# Shaping a minibinder for a Suppressor of fused-like domain

We start with a 71-residue minibinder that lays its strands and loops against a Suppressor of fused-like domain-containing protein from Planctomycetia. All structures and outcomes here are computational predictions, and none has been measured in an experiment.

Target: MDYKQFYSQLFAPLETEIGPIDPHTLFAIMGFDGGGPLNFDTIGAKQGRPFVTYVSCELAVRKEQRPSSVGRFELLCSCDDEQWVRSILSELGRMSLRSTFGHGHTIDIGPKVGPDAPIQGVWLEAEYCVPIDDQVFAIYRVIGITRPEMEYKRTHGSEALEDTLKAGGVYPNTAVNRASVV

Starting binder: MLTEEETIKILEKNGFNVISIKSMKEIDAEVDGKLLHLLEVDVTYKDLRGEEVSGFVYIDLDNNYKLVEDF

Predicted structure:
């Protein structure tokens, strides 16, 4: 597989919508495969988009990743805390090798972040679905949410949560110390 | 103290395509509330796309040379 061409195609809609990707900015250790790297590319913050956007590399090409309903995928997060992104996206990446992720899923990250962290879960959206050859691959946006927001979604559904996050001015970003909007 | 050659072998076993090691230093650091004895490695490696990535990797010297997942 030509990985350079693959990621050029996969990341094309992301670059079109958000901005140019700067590869090789950081990595994390993904604990499943003996601590090997999970690489991240970034799109810098700018006026109108104040948070850096991070996208994982080398997940969607792993045969061990369980494909979602829209194929194998990379993880995307627009966030104000690089260490949070490294920690959470690597944990989610590890989980994706053993669990099936889906659009609209919520994952409780309380055990990883601890009880005092405002963000206690992540909400997954299949933001880009890209045909490459005869398969579809995806980029899932990871949106950090509070425990009240997780409960709100459970009782009112994904569309209600999204509308509320937009009205609160926080969607689609993760500010790791933000208050709940519900 | 691990040698550079031994350190490269550990990293390659863990999926790094190592180009070079710029420095190695033993440190004591708190990770998840525990004091660990680590080798701090300034490594440059090549990713699957052939691009160079640089940064620090930490090897737990008291736990079978396992890499520290998050630091």
């Amino acid at each position: 597989m030509d990985y350079k061409q693959f990621y050029s195609q996969l990341f094309a809609p992301l670059e079109t919508e958000i901005g140019p990707i700067d590869p090789h900015t950081l990595f994390a250790i993904m604990g499943f495969d003996g601590g090997g790297p999970l690489n991240f590319d970034t799109i810098g913050a700018k006026q109108g988009r104040p948070f850096v956007t991070y996208v994982s590399c080398e997940l969607a090409v792993r045969k061990e990743q369980r494909p979602s309903s829209v194929g194998r995928f990379e993880l995307l997060c627009s966030c104000d805390d690089e260490q949070w992104v490294r920690s959470i996206l690597s944990e989610l990446g590890r989980m994706s090798l053993r669990s099936t992720f889906g659009h609209g899923h919520t994952i409780d990250i309380g055990p990883k972040v601890g009880p005092d962290a405002p963000i206690q879960g992540v909400w997954l959206e299949a933001e880009y679905c890209v045909p490459i050859d005869d398969q579809v691959f995806a980029i899932y946006r990871v949106i950090g949410i509070t425990r009240p927001e997780m409960e709100y979604k459970r009782t009112h559904g994904s569309e209600a949560l999204e509308d509320t996050l937009k009205a609160g001015g926080v969607y689609p970003n993760t500010a790791v110390n933000r208050a709940s909007v519900v | 103290m691990l040698t550079e050659e031994e350190t490269i072998k550990i990293l390659e076993k863990n999926g790094f395509n190592v180009i070079s090691i710029k420095s190695m230093k033993e440190i004591d650091a708190e990770v998840d509330g525990k004091l660990l004895h680590l080798l701090e490695v300034d490594v440059t490696y090549k990713d699957l796309r052939g691009e160079e990535v640089s940064g620090f990797v930490y090897i737990d010297l008291d736990n079978n040379y396992k890499l520290v997942e998050d630091f």

At the centre, binder F16, Y45, V53 and V57 gather around target F27, with target I29 and P37 close by. On one flank, binder L48 and R49 rest against target Y3, and R49 forms a salt bridge with target D41. On the other, binder N14 reaches the target's glycine-rich loop, and binder D70 pairs with target K112.

Each mutant is built on the best design so far, which we call the baseline. Residues belong to the binder unless marked as the target's.

## 1. V57Y

We begin on the third strand with V57Y, and the modelled interaction gets weaker. Valine packs on target F27, whereas tyrosine reaches target I29 and P37. Meanwhile F16 and Y45 both lose target F27, which suggests that the bulky ring crowds its neighbours. We keep valine.

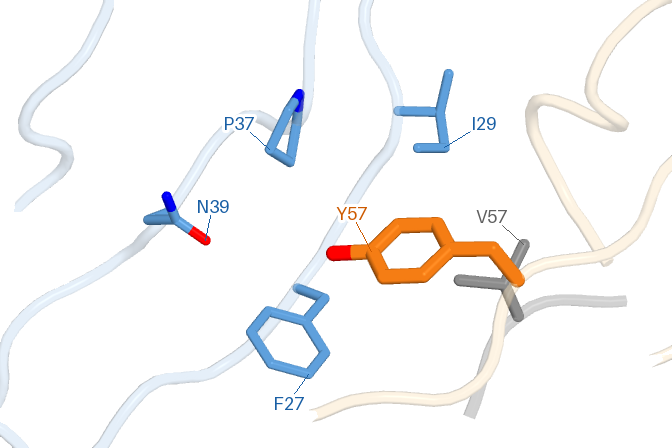
V57Y near target F27, I29 and P37, with the old side chain gray, the new one orange and target residues blue. These views use one predicted model apiece and draw its polar contacts as dashes; the description keeps to bonds found in a majority of the models.

## 2. D47L, S54V, L67Q

Together, D47L, S54V and L67Q weaken the modelled interaction. Leucine removes a like-charge pairing with target E58, and glutamine adds a hydrogen bond to the backbone of target M30. Position 54 stays peripheral. But the binder shifts, and F16 and Y45 come off target F27, which may outweigh the local gains. The baseline stays.

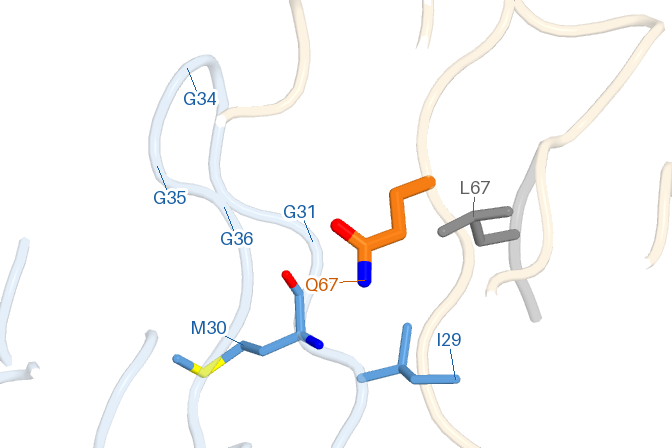
L67Q beside target I29, M30 and G31.

## 3. F16E, L67F

With the loop swaps F16E and L67F, predicted binding is weaker, and the binder has no reliable placement. F16 normally covers target F27, I29, G36 and P37, a nonpolar patch likely to disfavour a charge. Phenylalanine at 67 could also contribute, and we drop both.

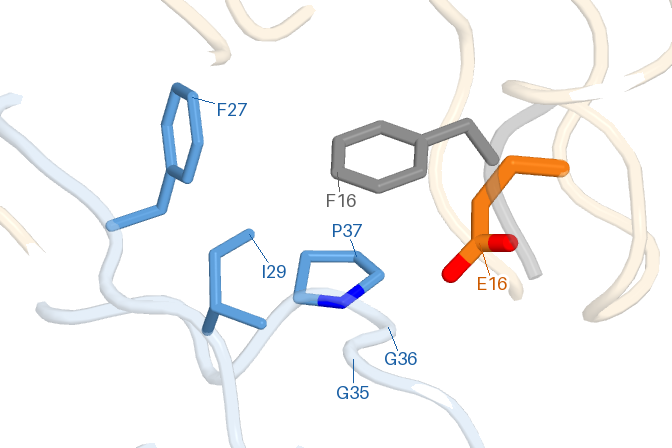
F16E laid onto the earlier design's pose, near target F27, I29 and P37.

## 4. N14R

Next comes N14R in the first helix, and the modelled interaction gets much stronger. Asparagine makes a backbone-to-backbone hydrogen bond with target G36. Arginine instead lies along target G34 and G35 and hydrogen-bonds to the backbone of target D33. L67 also gains a backbone hydrogen bond with target G34. Glycines leave their backbone exposed, which plausibly suits a long hydrogen-bond donor. This is our new baseline.

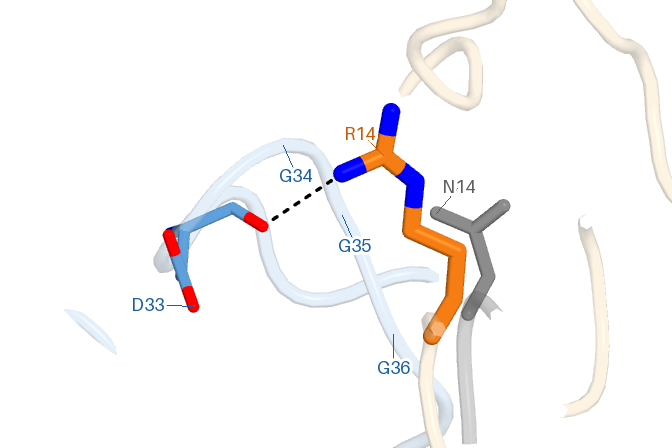
N14R beside target D33, G34, G35 and G36.

## 5. F16L, S54L, G55A

The combination F16L, S54L and G55A leaves the modelled interaction far weaker. L16 keeps target P37 but loses target F27 and G36, and both it and A55 now touch target M30. L54 finds no stable partner, while R14 loses its hold on the glycine-rich loop. We cannot separate the swaps, and none is kept.

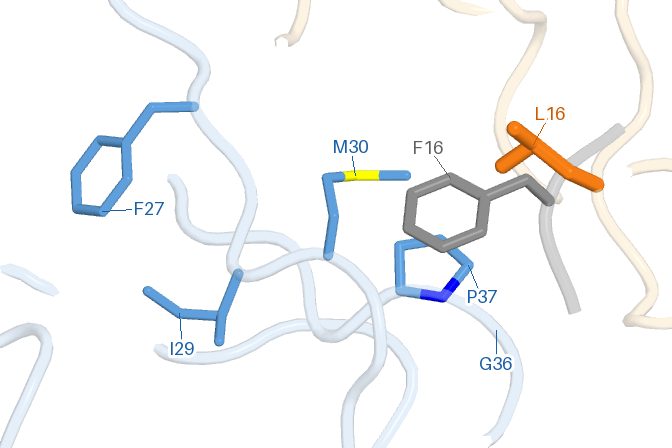
F16L near target F27, M30 and P37.

## 6. F56M, F71Y

For F56M with F71Y, the modelled interaction is essentially unchanged. Before and after, position 56 only grazes target F27, and position 71 only grazes target Q83. That marginal involvement fits the result, and the baseline stands.

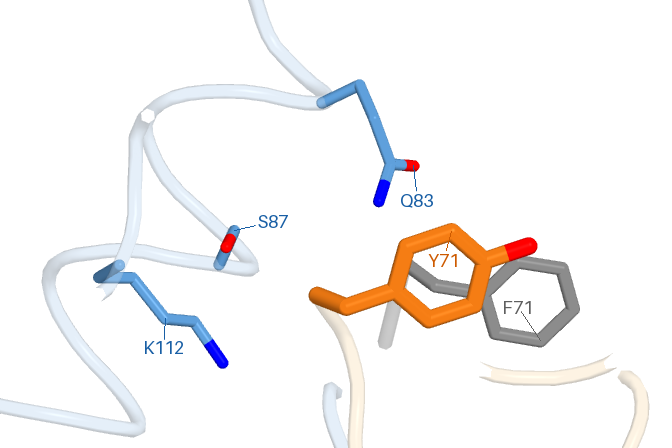
F71Y near target Q83, S87 and K112.

## 7. F16G

F16G on its own makes predicted binding much weaker, with no dependable bound arrangement. Glycine removes the ring that covers target F27, G36 and P37, and it may also loosen the binder's loop. This single swap shows how much the modelled complex depends on F16, which we retain.

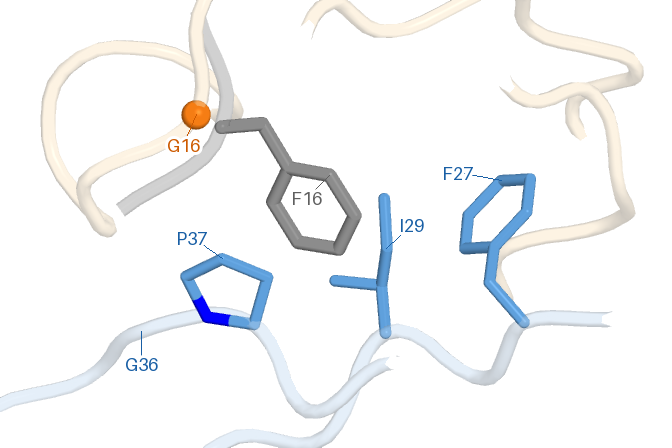
F16G near target F27, I29, G36 and P37.

## 8. D47K, R49Q, L67Q

Now we take D47K, R49Q and L67Q, and the modelled interaction weakens sharply. No convincing pose emerges, so we can only consider what is removed. R49 packs on target Y3, K4, Y7 and C57 and pairs with target D41, a charge pairing that glutamine cannot supply. L67 packs on target I29 and G35. Either change could matter, as could the reversed charge at 47. All are set aside.

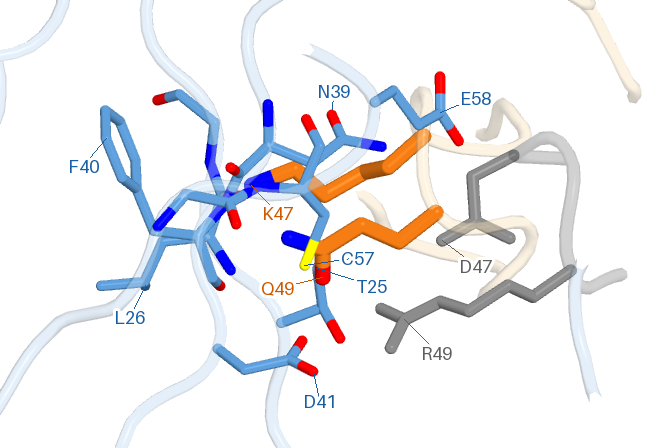
R49Q and D47K laid onto the earlier design's pose, near target N39, D41 and E58.

## 9. R14H, D47K

Pairing R14H with D47K gives a far weaker modelled interaction. The shorter histidine holds target G34 but loses target D33 and G35. Lysine looks well placed, with a hydrogen bond to target T25 and a salt bridge to target D41. Yet R49 loses target Y3 and K4, and F16 loses target F27. The new bonds may come at the expense of established packing, so the baseline remains.

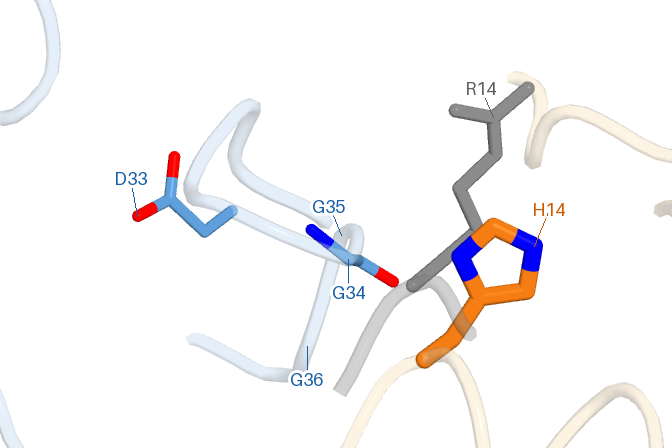
R14H beside target D33, G34 and G35.

## 10. E51S, L67M

E51S and L67M leave predicted binding about where it was. Glutamate only brushes target K4, and serine has no lasting contact. Methionine reproduces leucine's packing on target I29 and G35 and keeps the backbone bond to target G34, so it appears a workable substitute. Neither swap goes forward.

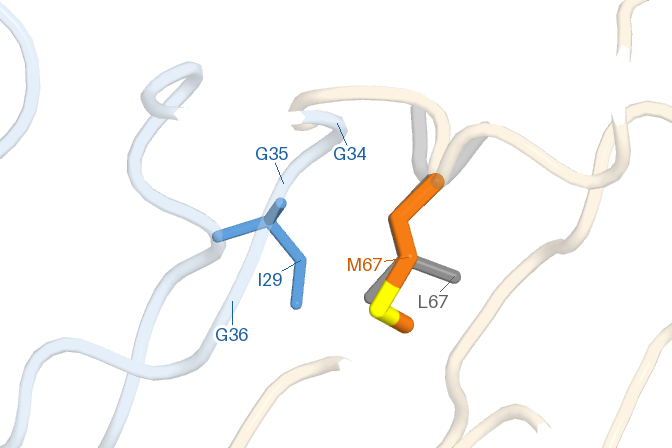
L67M beside target I29, G34 and G35.

## 11. E51K, F56M

With E51K and F56M, the modelled interaction gets stronger. Where glutamate hardly reaches the target, lysine packs on and hydrogen-bonds to target T25 and forms a salt bridge with target D41. Position 56 stays marginal. These contacts and the neutral result of mutant 6 point toward lysine, although it is never tested alone. Both swaps enter the baseline.

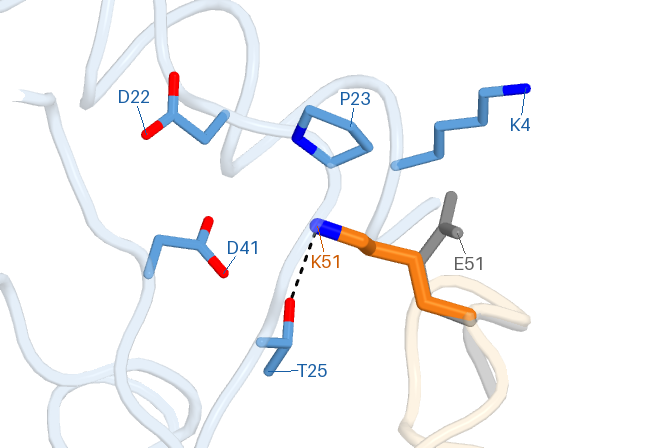
E51K near target K4, T25 and D41.

## 12. L48Y, S54Y, V68M

The bulkier set L48Y, S54Y and V68M weakens the modelled interaction. Y48 keeps target Y3 and E58 and adds target V61, but leucine's backbone hydrogen bond with target E58 disappears. Positions 54 and 68 remain at the fringe, while D70 trades target K112 for target R86. The lost bond is one possible cause, and we keep the baseline.

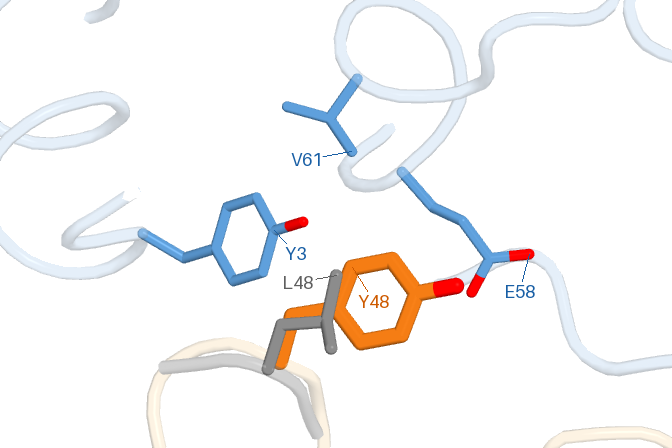
L48Y beside target Y3, E58 and V61.

## 13. D70Q

Near the binder's C-terminus, D70Q makes no appreciable difference to the modelled interaction. Aspartate hydrogen-bonds to target S87 and pairs with target K112. Glutamine instead packs on target A28 and hydrogen-bonds to the backbone of target I29. It looks like an even exchange, and aspartate stays.

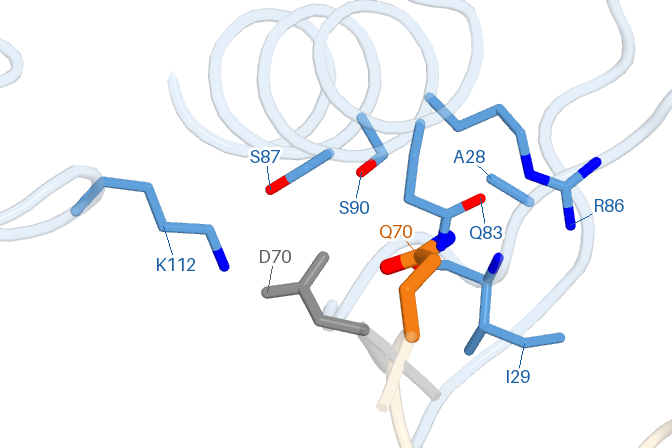
D70Q among target A28, I29, S87 and K112.

## 14. G15F, L48M

Predicted binding weakens with G15F and L48M. Methionine preserves leucine's contacts and adds target V61, while position 15 scarcely touches target P37 either way. The contacts do not explain the decline, though replacing a loop glycine might strain the backbone. We discard both.

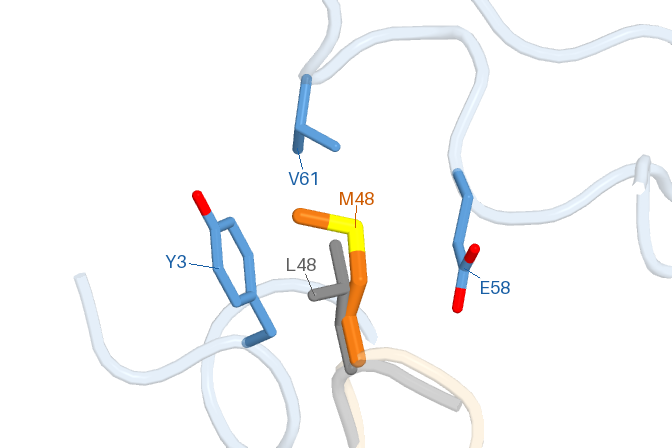
L48M beside target Y3, E58 and V61.

## 15. E69S

After E69S, the modelled interaction holds roughly steady. Serine gives up packing on target G31 but removes a like-charge approach to target E91. Next door, D70 loses target K112 and gains a hydrogen bond to target Q83. These changes may cancel, and the baseline is unchanged.

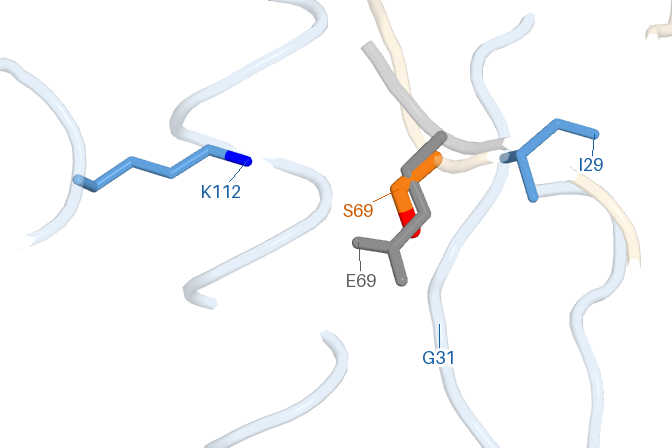
E69S near target I29, G31 and K112.

## 16. L36K, N64G, D70Q

Combining L36K, N64G and D70Q strengthens the modelled interaction. Positions 36 and 64 have no persistent target contact before or after. Q70 leaves target S87 and K112, packs on target A28, I29 and R86, and hydrogen-bonds to target S90 and the backbone of target I29. E69 takes over the salt bridge to target K112. Since D70Q alone is neutral, the other swaps may help indirectly, perhaps by letting this loop settle. All three join the baseline.

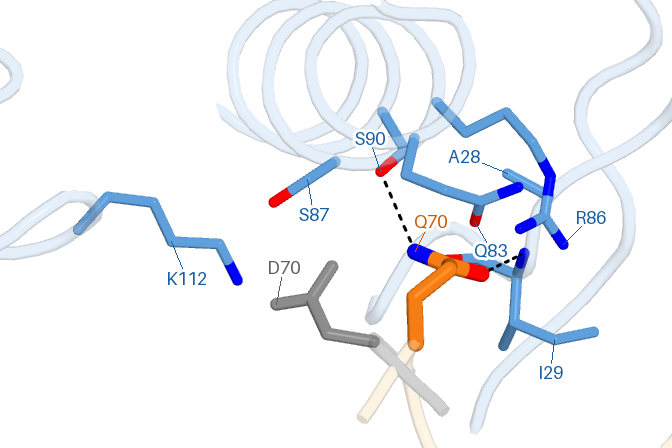
D70Q among target A28, I29, R86 and S90.

## 17. R14N, K51R, Q70D

R14N, K51R and Q70D make the modelled interaction much weaker. N14 exchanges packing on target G34 for its original backbone bond with target G36. R51 keeps the salt bridge to target D41 but loses target T25, and D70 returns to target S87 and K112. Mutant 4 makes position 14 a likely contributor, without excluding the others. We keep the baseline.

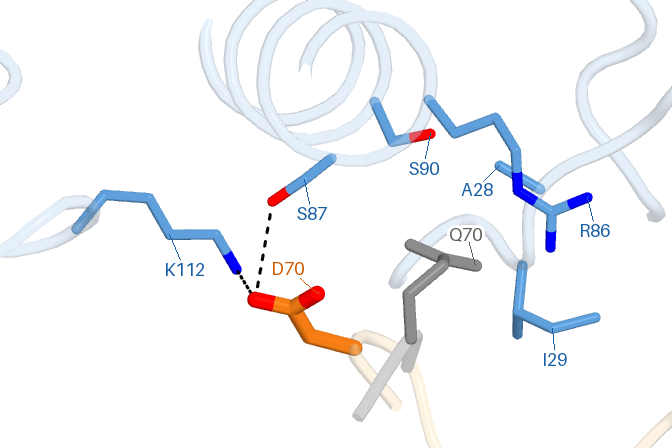
Q70D among target A28, I29, S87 and K112.

## What this target wants

The best design is mutant 16, which carries N14R, L36K, E51K, F56M, N64G and D70Q. Its modelled interaction is far stronger than at the start, and its interface is predicted with confidence.

Final binder: MLTEEETIKILEKRGFNVISIKSMKEIDAEVDGKLKHLLEVDVTYKDLRGKEVSGMVYIDLDNGYKLVEQF

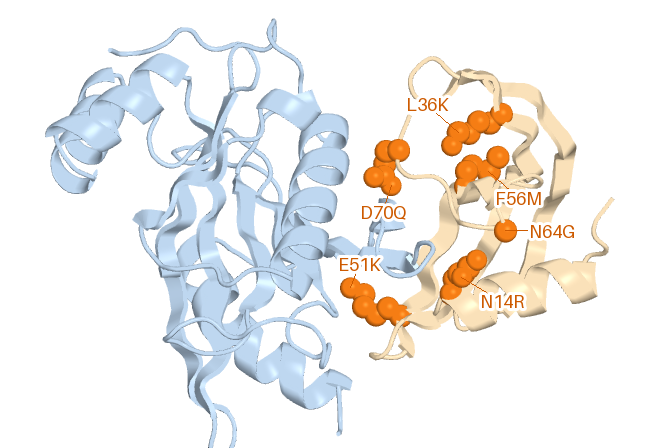
The final complex, with the target pale blue, the binder pale orange and side chains that differ from the start as orange spheres.

The predictions favour a close-fitting nonpolar centre around target F27, I29 and P37, with the binder's aromatic F16 and Y45 beside compact V53 and V57. Along the glycine-rich loop, they favour arginine at 14, the clearest single gain, and leucine or methionine at 67.

Near target D41, the preferred design carries positive R49 and K51, with L48 against target Y3 and E58. Position 70 accepts aspartate or glutamine, and glutamine's advantage appears only alongside binder K36 and G64.

The predictions argue against stripping the ring from position 16, putting tyrosine at 57 or shortening R14. They also caution against judging a swap by its new contacts alone, since several mutants gain a bond at the edge, lose packing on target F27 and are predicted to bind more weakly.